# Antibody edits against an acyl carrier protein

Target, the acyl carrier protein of an unclassified Roseateles: MSTTTTEISQTLKTCLSGLAQGGAEVDLVNEDTNLFDVGIDSMNMTELVLRIEERFGLMLMPEELSADLFTRYGRLVDFVQRKLTHE

Starting antibody, numbered sequentially along each chain, with residues marked HC (heavy) or LC (light) to distinguish them from the target's: VH: QVQLQESGPGLVKPSETLSLTCTVSGYSISSGGSWGWIRQPPGKGLEWIGSIYNNWLIIYNPSLKTRVTISVDTSKNQFSLKLSSVTAADTAVYYCARVYDTYDSDTGSGSVYFDIWGQGTMVTVSS VL: QSALTQPPSASGSPGQSVTISCTGTSSDIGRYNYVSWYQQHPGKAPKLMIYEVSKRPSGVPDRFSGSKSGNTASLTVSGLQAEDEADYYCSSYARISLLVFGGGTKLTVL

In silico complex, binder last:
Amino acid sequence: MSTTTTEISQTLKTCLSGLAQGGAEVDLVNEDTNLFDVGIDSMNMTELVLRIEERFGLMLMPEELSADLFTRYGRLVDFVQRKLTHE
Amino acid sequence: QVQLQESGPGLVKPSETLSLTCTVSGYSISSGGSWGWIRQPPGKGLEWIGSIYNNWLIIYNPSLKTRVTISVDTSKNQFSLKLSSVTAADTAVYYCARVYDTYDSDTGSGSVYFDIWGQGTMVTVSS
Amino acid sequence: QSALTQPPSASGSPGQSVTISCTGTSSDIGRYNYVSWYQQHPGKAPKLMIYEVSKRPSGVPDRFSGSKSGNTASLTVSGLQAEDEADYYCSSYARISLLVFGGGTKLTVL
């Protein structure tokens, strides 16, 4: 597991691109950002989760995905880091 | 005893929207749970359409995602399927089902499967 | 990588054992244990018979058993009875957006 928190965040921001109402909004995302406030919703959640699985090579179980992972961006970064260390 | 029942028109014209509702009895959707739609063309196999997990996370089969919408109405204890721009290829029996999903982070064990199914409703796409 | 291959048919005589295979890839069945089997009689909804490769829900007789080796999962029906004549579908979950069914196997009881 050689992926740093900074690298995870950079990759997550590429996953958000085009979903969160444009690239400028993605650049403003920080660890306290609520992703539902920047355009992520039930309509584009499928694409977001699929991108996360593809870019990180992960398998995500629905039960481990709670809405609060997306209410604070730092929580999502930490979640991905834990999944990568347990692969 | 949890039971699921599909309802909706059995005949839909090409290019229109197929709309189905699944009524859940014996369980309150507002308490959580996960629900899915599966279809089966006549004489053919099963195809997963999409699921709503825990009343919030909606995931679609990528082959259908541009045309499909799944929604929940907790006040009516129902979840619904809309499939737009239908063609004859969308003729099938449509099933709603309960999705059972579990995950134990300590062991990495889990499951995703359909444990309770509705009886199915035939939808024909024809002029 | 999303397709699961099953033989189109299988058969056996009453009292015998029949095994139905379900072949995927190293990225689904070969990697994860999220394999289920469904029985479907004509005109009826599928019924869950096996989950997590080998577990039986309550009410499913122990003559239905599941296993896997490599990229292939197997459903074995022992003590074959006339009522076991049905279509059988495997399914695999490898990614949140990839819940996939096999093509189905028609089991005939001779």

All structures and binding effects here are computed, not measured.

## CDR-H2, CDR-H3 and their neighbours

Does predicted binding go up, go down or stay flat after HC T102S? It stays flat, so the starting design remains the parent sequence. Threonine and serine both only graze target Met61 and Glu63. The HC Lys65 salt bridge to Glu47 disappears without evident cost.

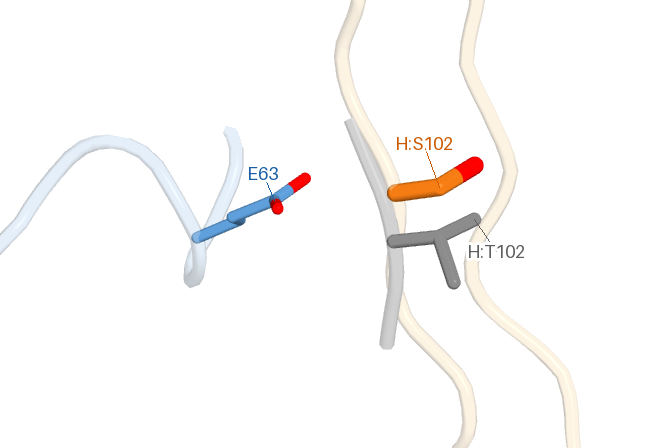
HC T102S near Glu63, with the old side chain gray, the new one orange and target residues blue. Throughout, dashed lines are the polar contacts of just the one model drawn; the description keeps to bonds found in a majority of the models.

How do HC Y53W, HC I58V and LC A94F together affect modelled recognition? It suffers. HC Trp53 still rests on Pro62, HC Val58 keeps the backbone hydrogen bond to Thr46, and LC Phe94 hardly reaches Met59. These largely unchanged contacts do not explain the decline.

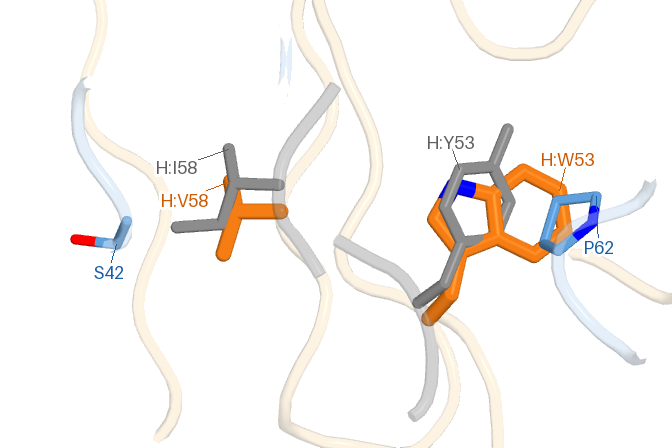
HC I58V and HC Y53W with Ser42 and Pro62.

Is the HC Y53E, HC L57F mutant expected to bind less well than the parent sequence? Yes, far less well, with no reliable placement on the target. In the parent sequence, HC Tyr53 covers Pro62 and HC Leu57 meets Met45 and Leu65. Charge or a rigid ring may fit these nonpolar surfaces poorly.

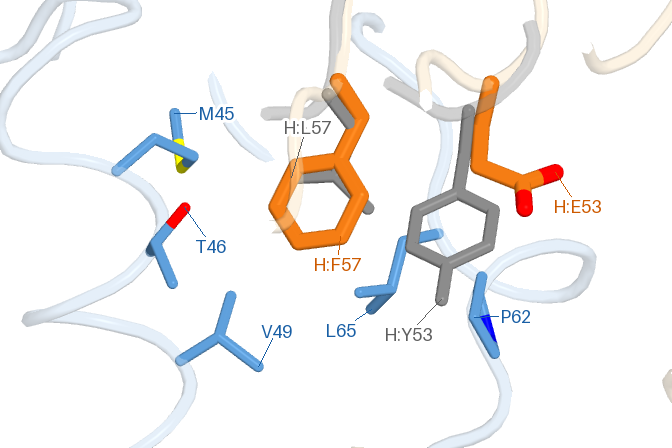
HC L57F and HC Y53E with Met45, Thr46, Val49, Pro62 and Leu65.

How is predicted binding affected by HC G110K, HC S111F and LC Y34R? Very negatively. Both HC positions shift from skimming Met61 toward Glu63, while LC Arg34 keeps Met61 but drops Met59. HC Asp101 and HC Tyr103 lose their hydrogen bonds to Glu63, suggesting a disturbed CDR-H3.

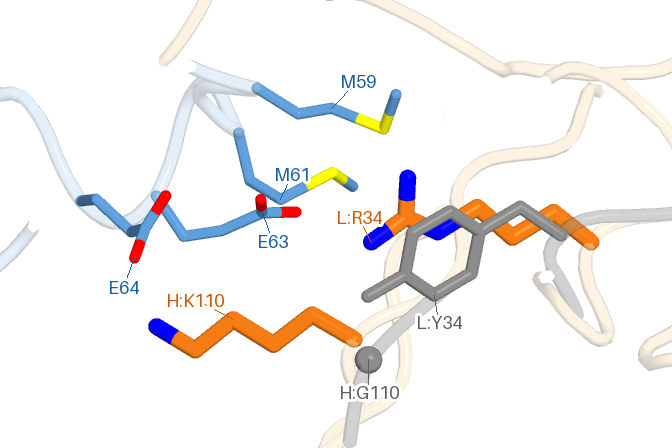
LC Y34R and HC G110K with Met59, Met61, Glu63 and Glu64.

Would ordering HC L57F, HC I59R and LC I96M give a better predicted binder? No, a much worse one. HC Phe57 trades Met45 for Thr46 and Val49, and HC Arg59 moves from Thr46 to Leu50. LC Met96 also turns to Leu50, abandoning Val49 and Pro62. The longer or bulkier side chains may spoil the fit against this helix.

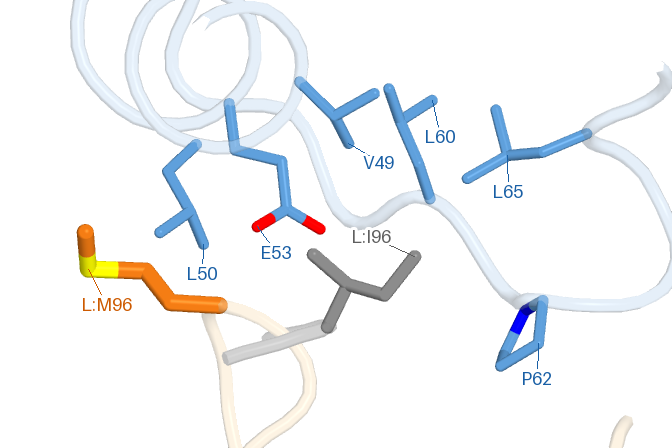
LC I96M with Val49, Leu50, Glu53, Leu60, Pro62 and Leu65.

Up, down or flat: computed binding after HC Y60L? Flat. This CDR-H2 position hydrogen-bonds to Thr46 through its backbone, which leucine does equally well, so the ring appears dispensable.

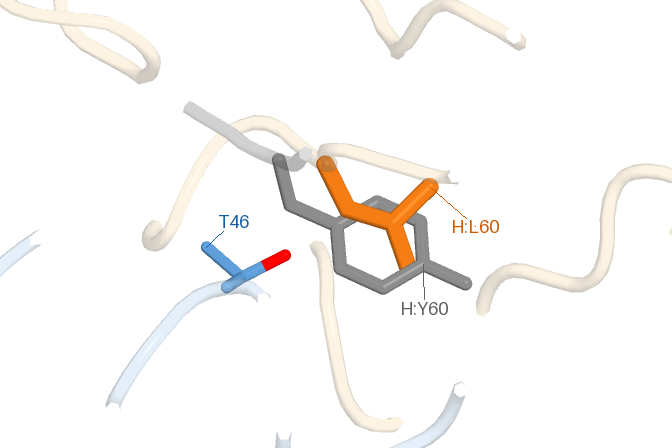
HC Y60L with Thr46.

## CDR-L3 and the adjoining loops

What do HC W56Q, LC A94F and LC I96R do to predicted recognition? It suffers badly, and no dependable pose emerges. HC Trp56 had spanned Met45, Leu65, Ser66, Ala67 and Phe70, while LC Ile96 lay against Val49, Glu53 and Pro62. Polar replacements plausibly undermine these mostly nonpolar contacts, though no edit is isolated.

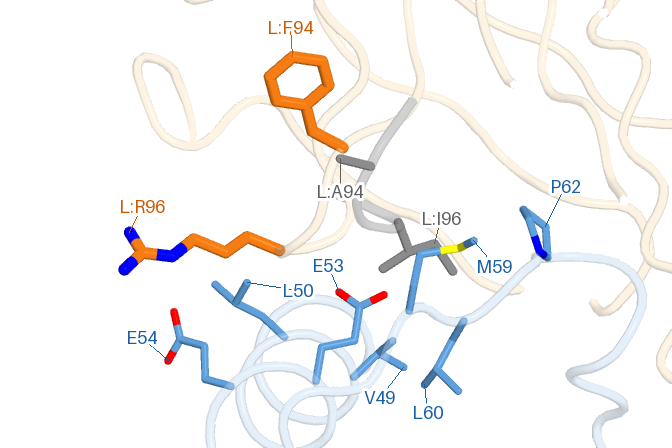
LC I96R and LC A94F, laid onto the earlier pose, with Val49, Glu53, Met59 and Pro62.

Should HC Y103L with LC S97G bind less well than the parent sequence? No, about as well in the prediction. HC Leu103 gives up Met61 but retains Glu64 and the backbone bond to Glu63. LC position 97 stays marginal, so neither original side chain seems essential.

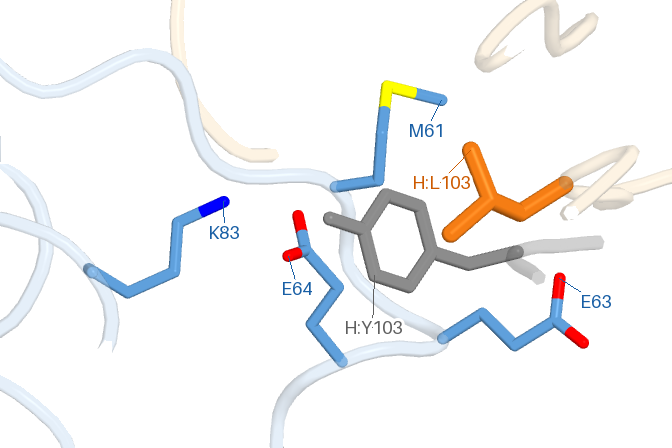
HC Y103L with Met61, Glu63, Glu64 and Lys83.

How does modelled binding respond to HC L57Y and LC S97E? It falls sharply, leaving the pose uncertain. A ring replaces the leucine beside Met45 and Leu65, and an acid replaces a serine near Glu53. Crowding or repulsion could be responsible.

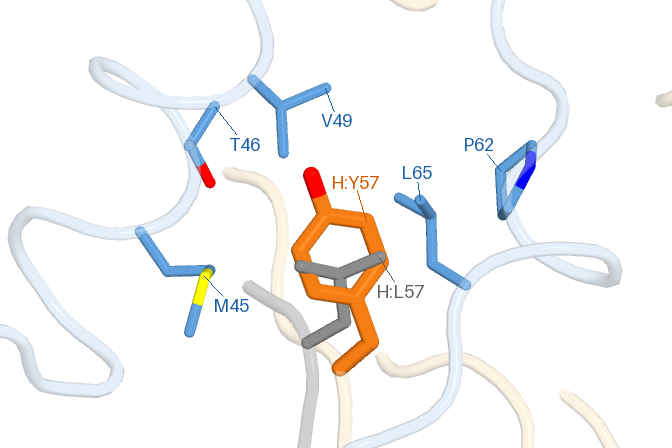
HC L57Y with Met45, Thr46, Val49, Pro62 and Leu65.

Would HC Y53V, HC L57V and LC Y93W be expected to yield a better binder? No, a far worse one, without a trustworthy pose. The valines may fall short of Pro62, Met45 and Leu65. Tryptophan may crowd the site where LC Tyr93 meets Met59 and Met61.

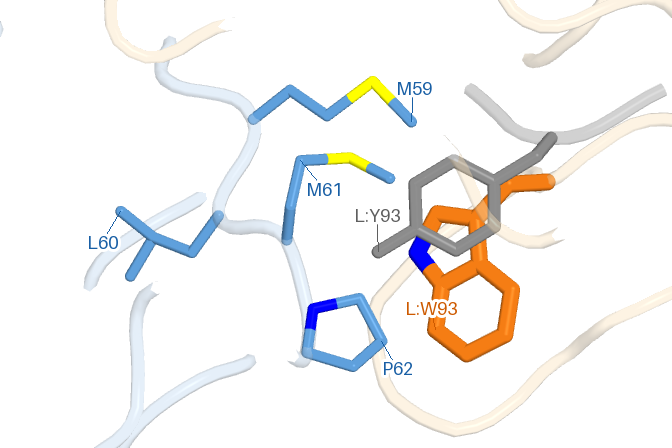
LC Y93W with Met59, Leu60, Met61 and Pro62.

Does HC D101Q move predicted binding up, down or neither? Neither. Glutamine keeps the Pro62 contact and the hydrogen bond to Glu63's backbone while removing a negative charge beside Glu63. That repulsion apparently costs little.

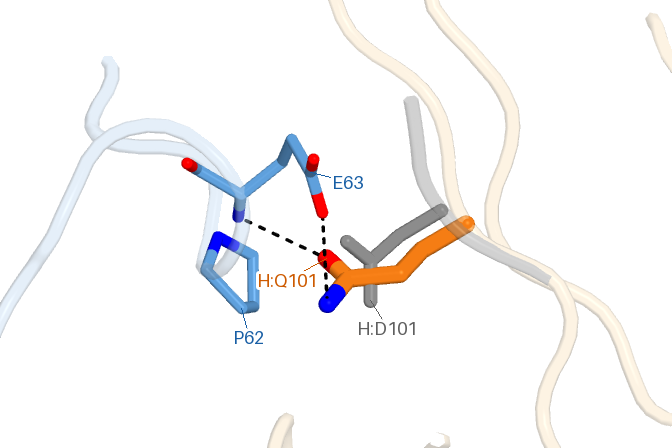
HC D101Q with Pro62 and Glu63.

What is the effect of LC S97W on computed recognition? It worsens. Unlike the peripheral serine, tryptophan reaches Val49, Met61, Pro62 and Leu65 and bonds to Leu60's backbone. However, HC Leu57 loses Leu65 and LC Tyr93 loses Met59, so the ring seems to displace useful packing.

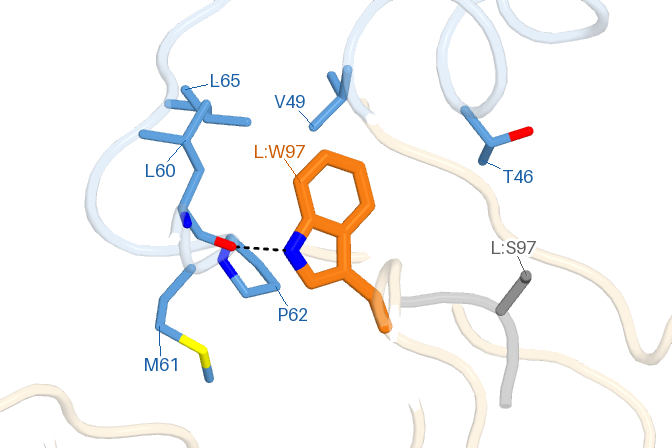
LC S97W with Val49, Leu60, Met61, Pro62 and Leu65, the old binder laid onto the new pose.

Is LC Y93F predicted to bind less well than the parent sequence? No, about equally. Removing the hydroxyl costs the hydrogen bond to Leu60's backbone, but the ring retains Met59 and Met61 and adds Pro62. Packing probably matters more here than that bond.

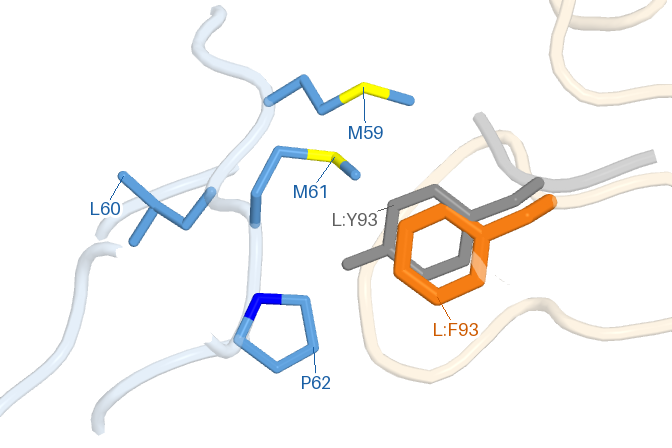
LC Y93F with Met59, Leu60, Met61 and Pro62.

How is predicted binding affected by LC R95K? Positively, and this mutant becomes the parent sequence. Lysine keeps arginine's contact with Glu53 and adds a salt bridge to Glu54, while HC Leu57 gains Val49. Both residues are positive, so lysine's geometry presumably suits this acidic pair better.

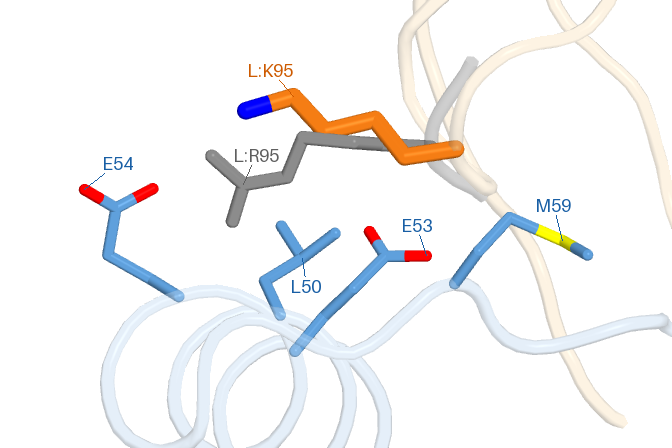
LC R95K with Leu50, Glu53, Glu54 and Met59.

## Around the target's Met59 to Leu65 stretch

Would ordering LC Y34E give a better predicted binder? No, an equivalent one. Glutamate loses this CDR-L1 tyrosine's packing against Met59 and Met61, and neighbouring contacts with both methionines also lapse. The contacts do not explain why this is tolerated.

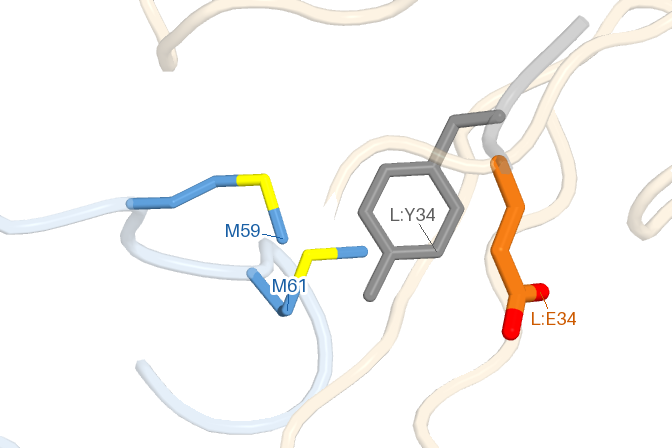
LC Y34E with Met59 and Met61.

Up, down or flat: modelled binding after HC I58P and LC Y34L? Up, and both edits enter the parent sequence. HC Pro58 preserves the backbone bond to Thr46, LC Leu34 meets both methionines, and HC Trp56 exchanges packing on Leu65 for Phe36. Proline may steady CDR-H2, or leucine may fit better; their contributions cannot be separated.

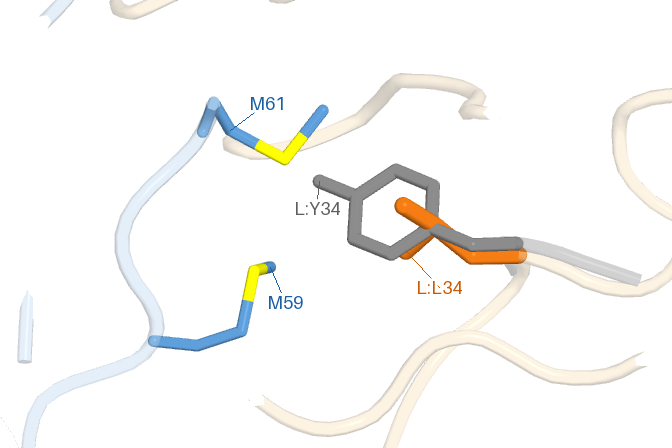
LC Y34L with Met59 and Met61.

How do HC D101S, HC Y103K and HC D104V change predicted recognition? It improves, and all three are carried forward. HC Ser101 keeps the bond to Glu63's backbone, while HC Lys103 only brushes the residues tyrosine held. HC Val104 packs against Met61, where aspartate had no lasting contact. This packing and a less negative loop near Glu63 and Glu64 may both help, although neutralising HC position 101 alone made no difference earlier.

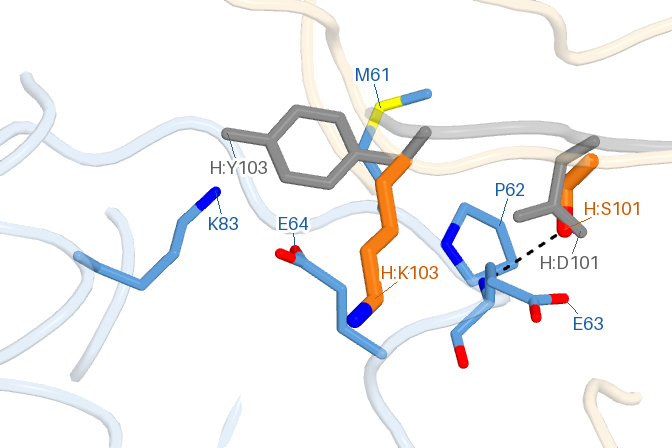
HC D101S and HC Y103K with Met61, Pro62, Glu63, Glu64 and Lys83.

Is the HC Y53R, LC L34F mutant expected to bind less well than the parent sequence? Yes, far less well. HC Arg53 adds a salt bridge to Glu63 and a bond to Pro62's backbone, and LC Phe34 retains both methionines. Yet HC Asn54 and HC Trp56 lose their hydrogen bonds to the target backbone, which may outweigh the gains.

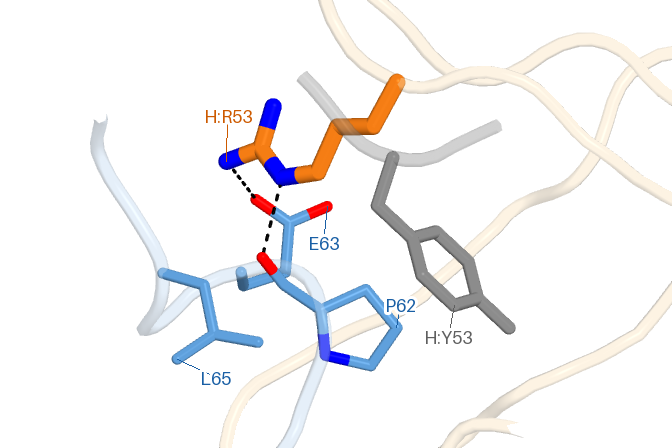
HC Y53R with Pro62, Glu63 and Leu65.

## What the target wants

The best design combines HC I58P, D101S, Y103K and D104V with LC Y34L and R95K. It is predicted to bind far better than the start, with a confidently modelled interface.

Final sequence: VH: QVQLQESGPGLVKPSETLSLTCTVSGYSISSGGSWGWIRQPPGKGLEWIGSIYNNWLPIYNPSLKTRVTISVDTSKNQFSLKLSSVTAADTAVYYCARVYSTKVSDTGSGSVYFDIWGQGTMVTVSS VL: QSALTQPPSASGSPGQSVTISCTGTSSDIGRYNLVSWYQQHPGKAPKLMIYEVSKRPSGVPDRFSGSKSGNTASLTVSGLQAEDEADYYCSSYAKISLLVFGGGTKLTVL

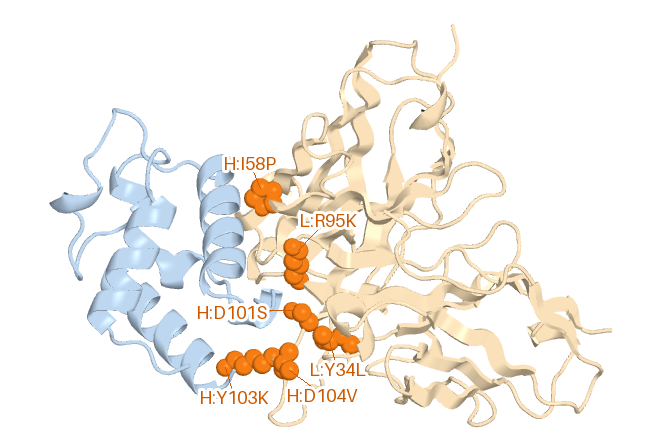
The final complex, with the target pale blue, the binder pale orange and changed side chains as orange spheres.

The predictions favor a closely fitted, mostly nonpolar surface. In CDR-H2, keep HC Tyr53 on Pro62, HC Trp56 against Phe36, Met45 and Phe70, and HC Leu57 against Val49 and Leu65. Keep LC Ile96 beside Val49 and Glu53. Every mutant altering these positions fares worse, though always with accompanying edits. Preserve the HC Asn54 bonds to the Pro62 and Leu65 backbone too.

Around Met59 and Met61, the predictions favor tyrosine or phenylalanine at LC 93, with aliphatic side chains at HC 104, HC 112 and the more forgiving LC 34. Lysine at LC 95 suits Glu53 and Glu54, and a less acidic CDR-H3 appears to suit Glu63 and Glu64.

Avoid bulk at LC 97, rings at HC 57, and new contacts that come at the expense of existing packing or backbone hydrogen bonds.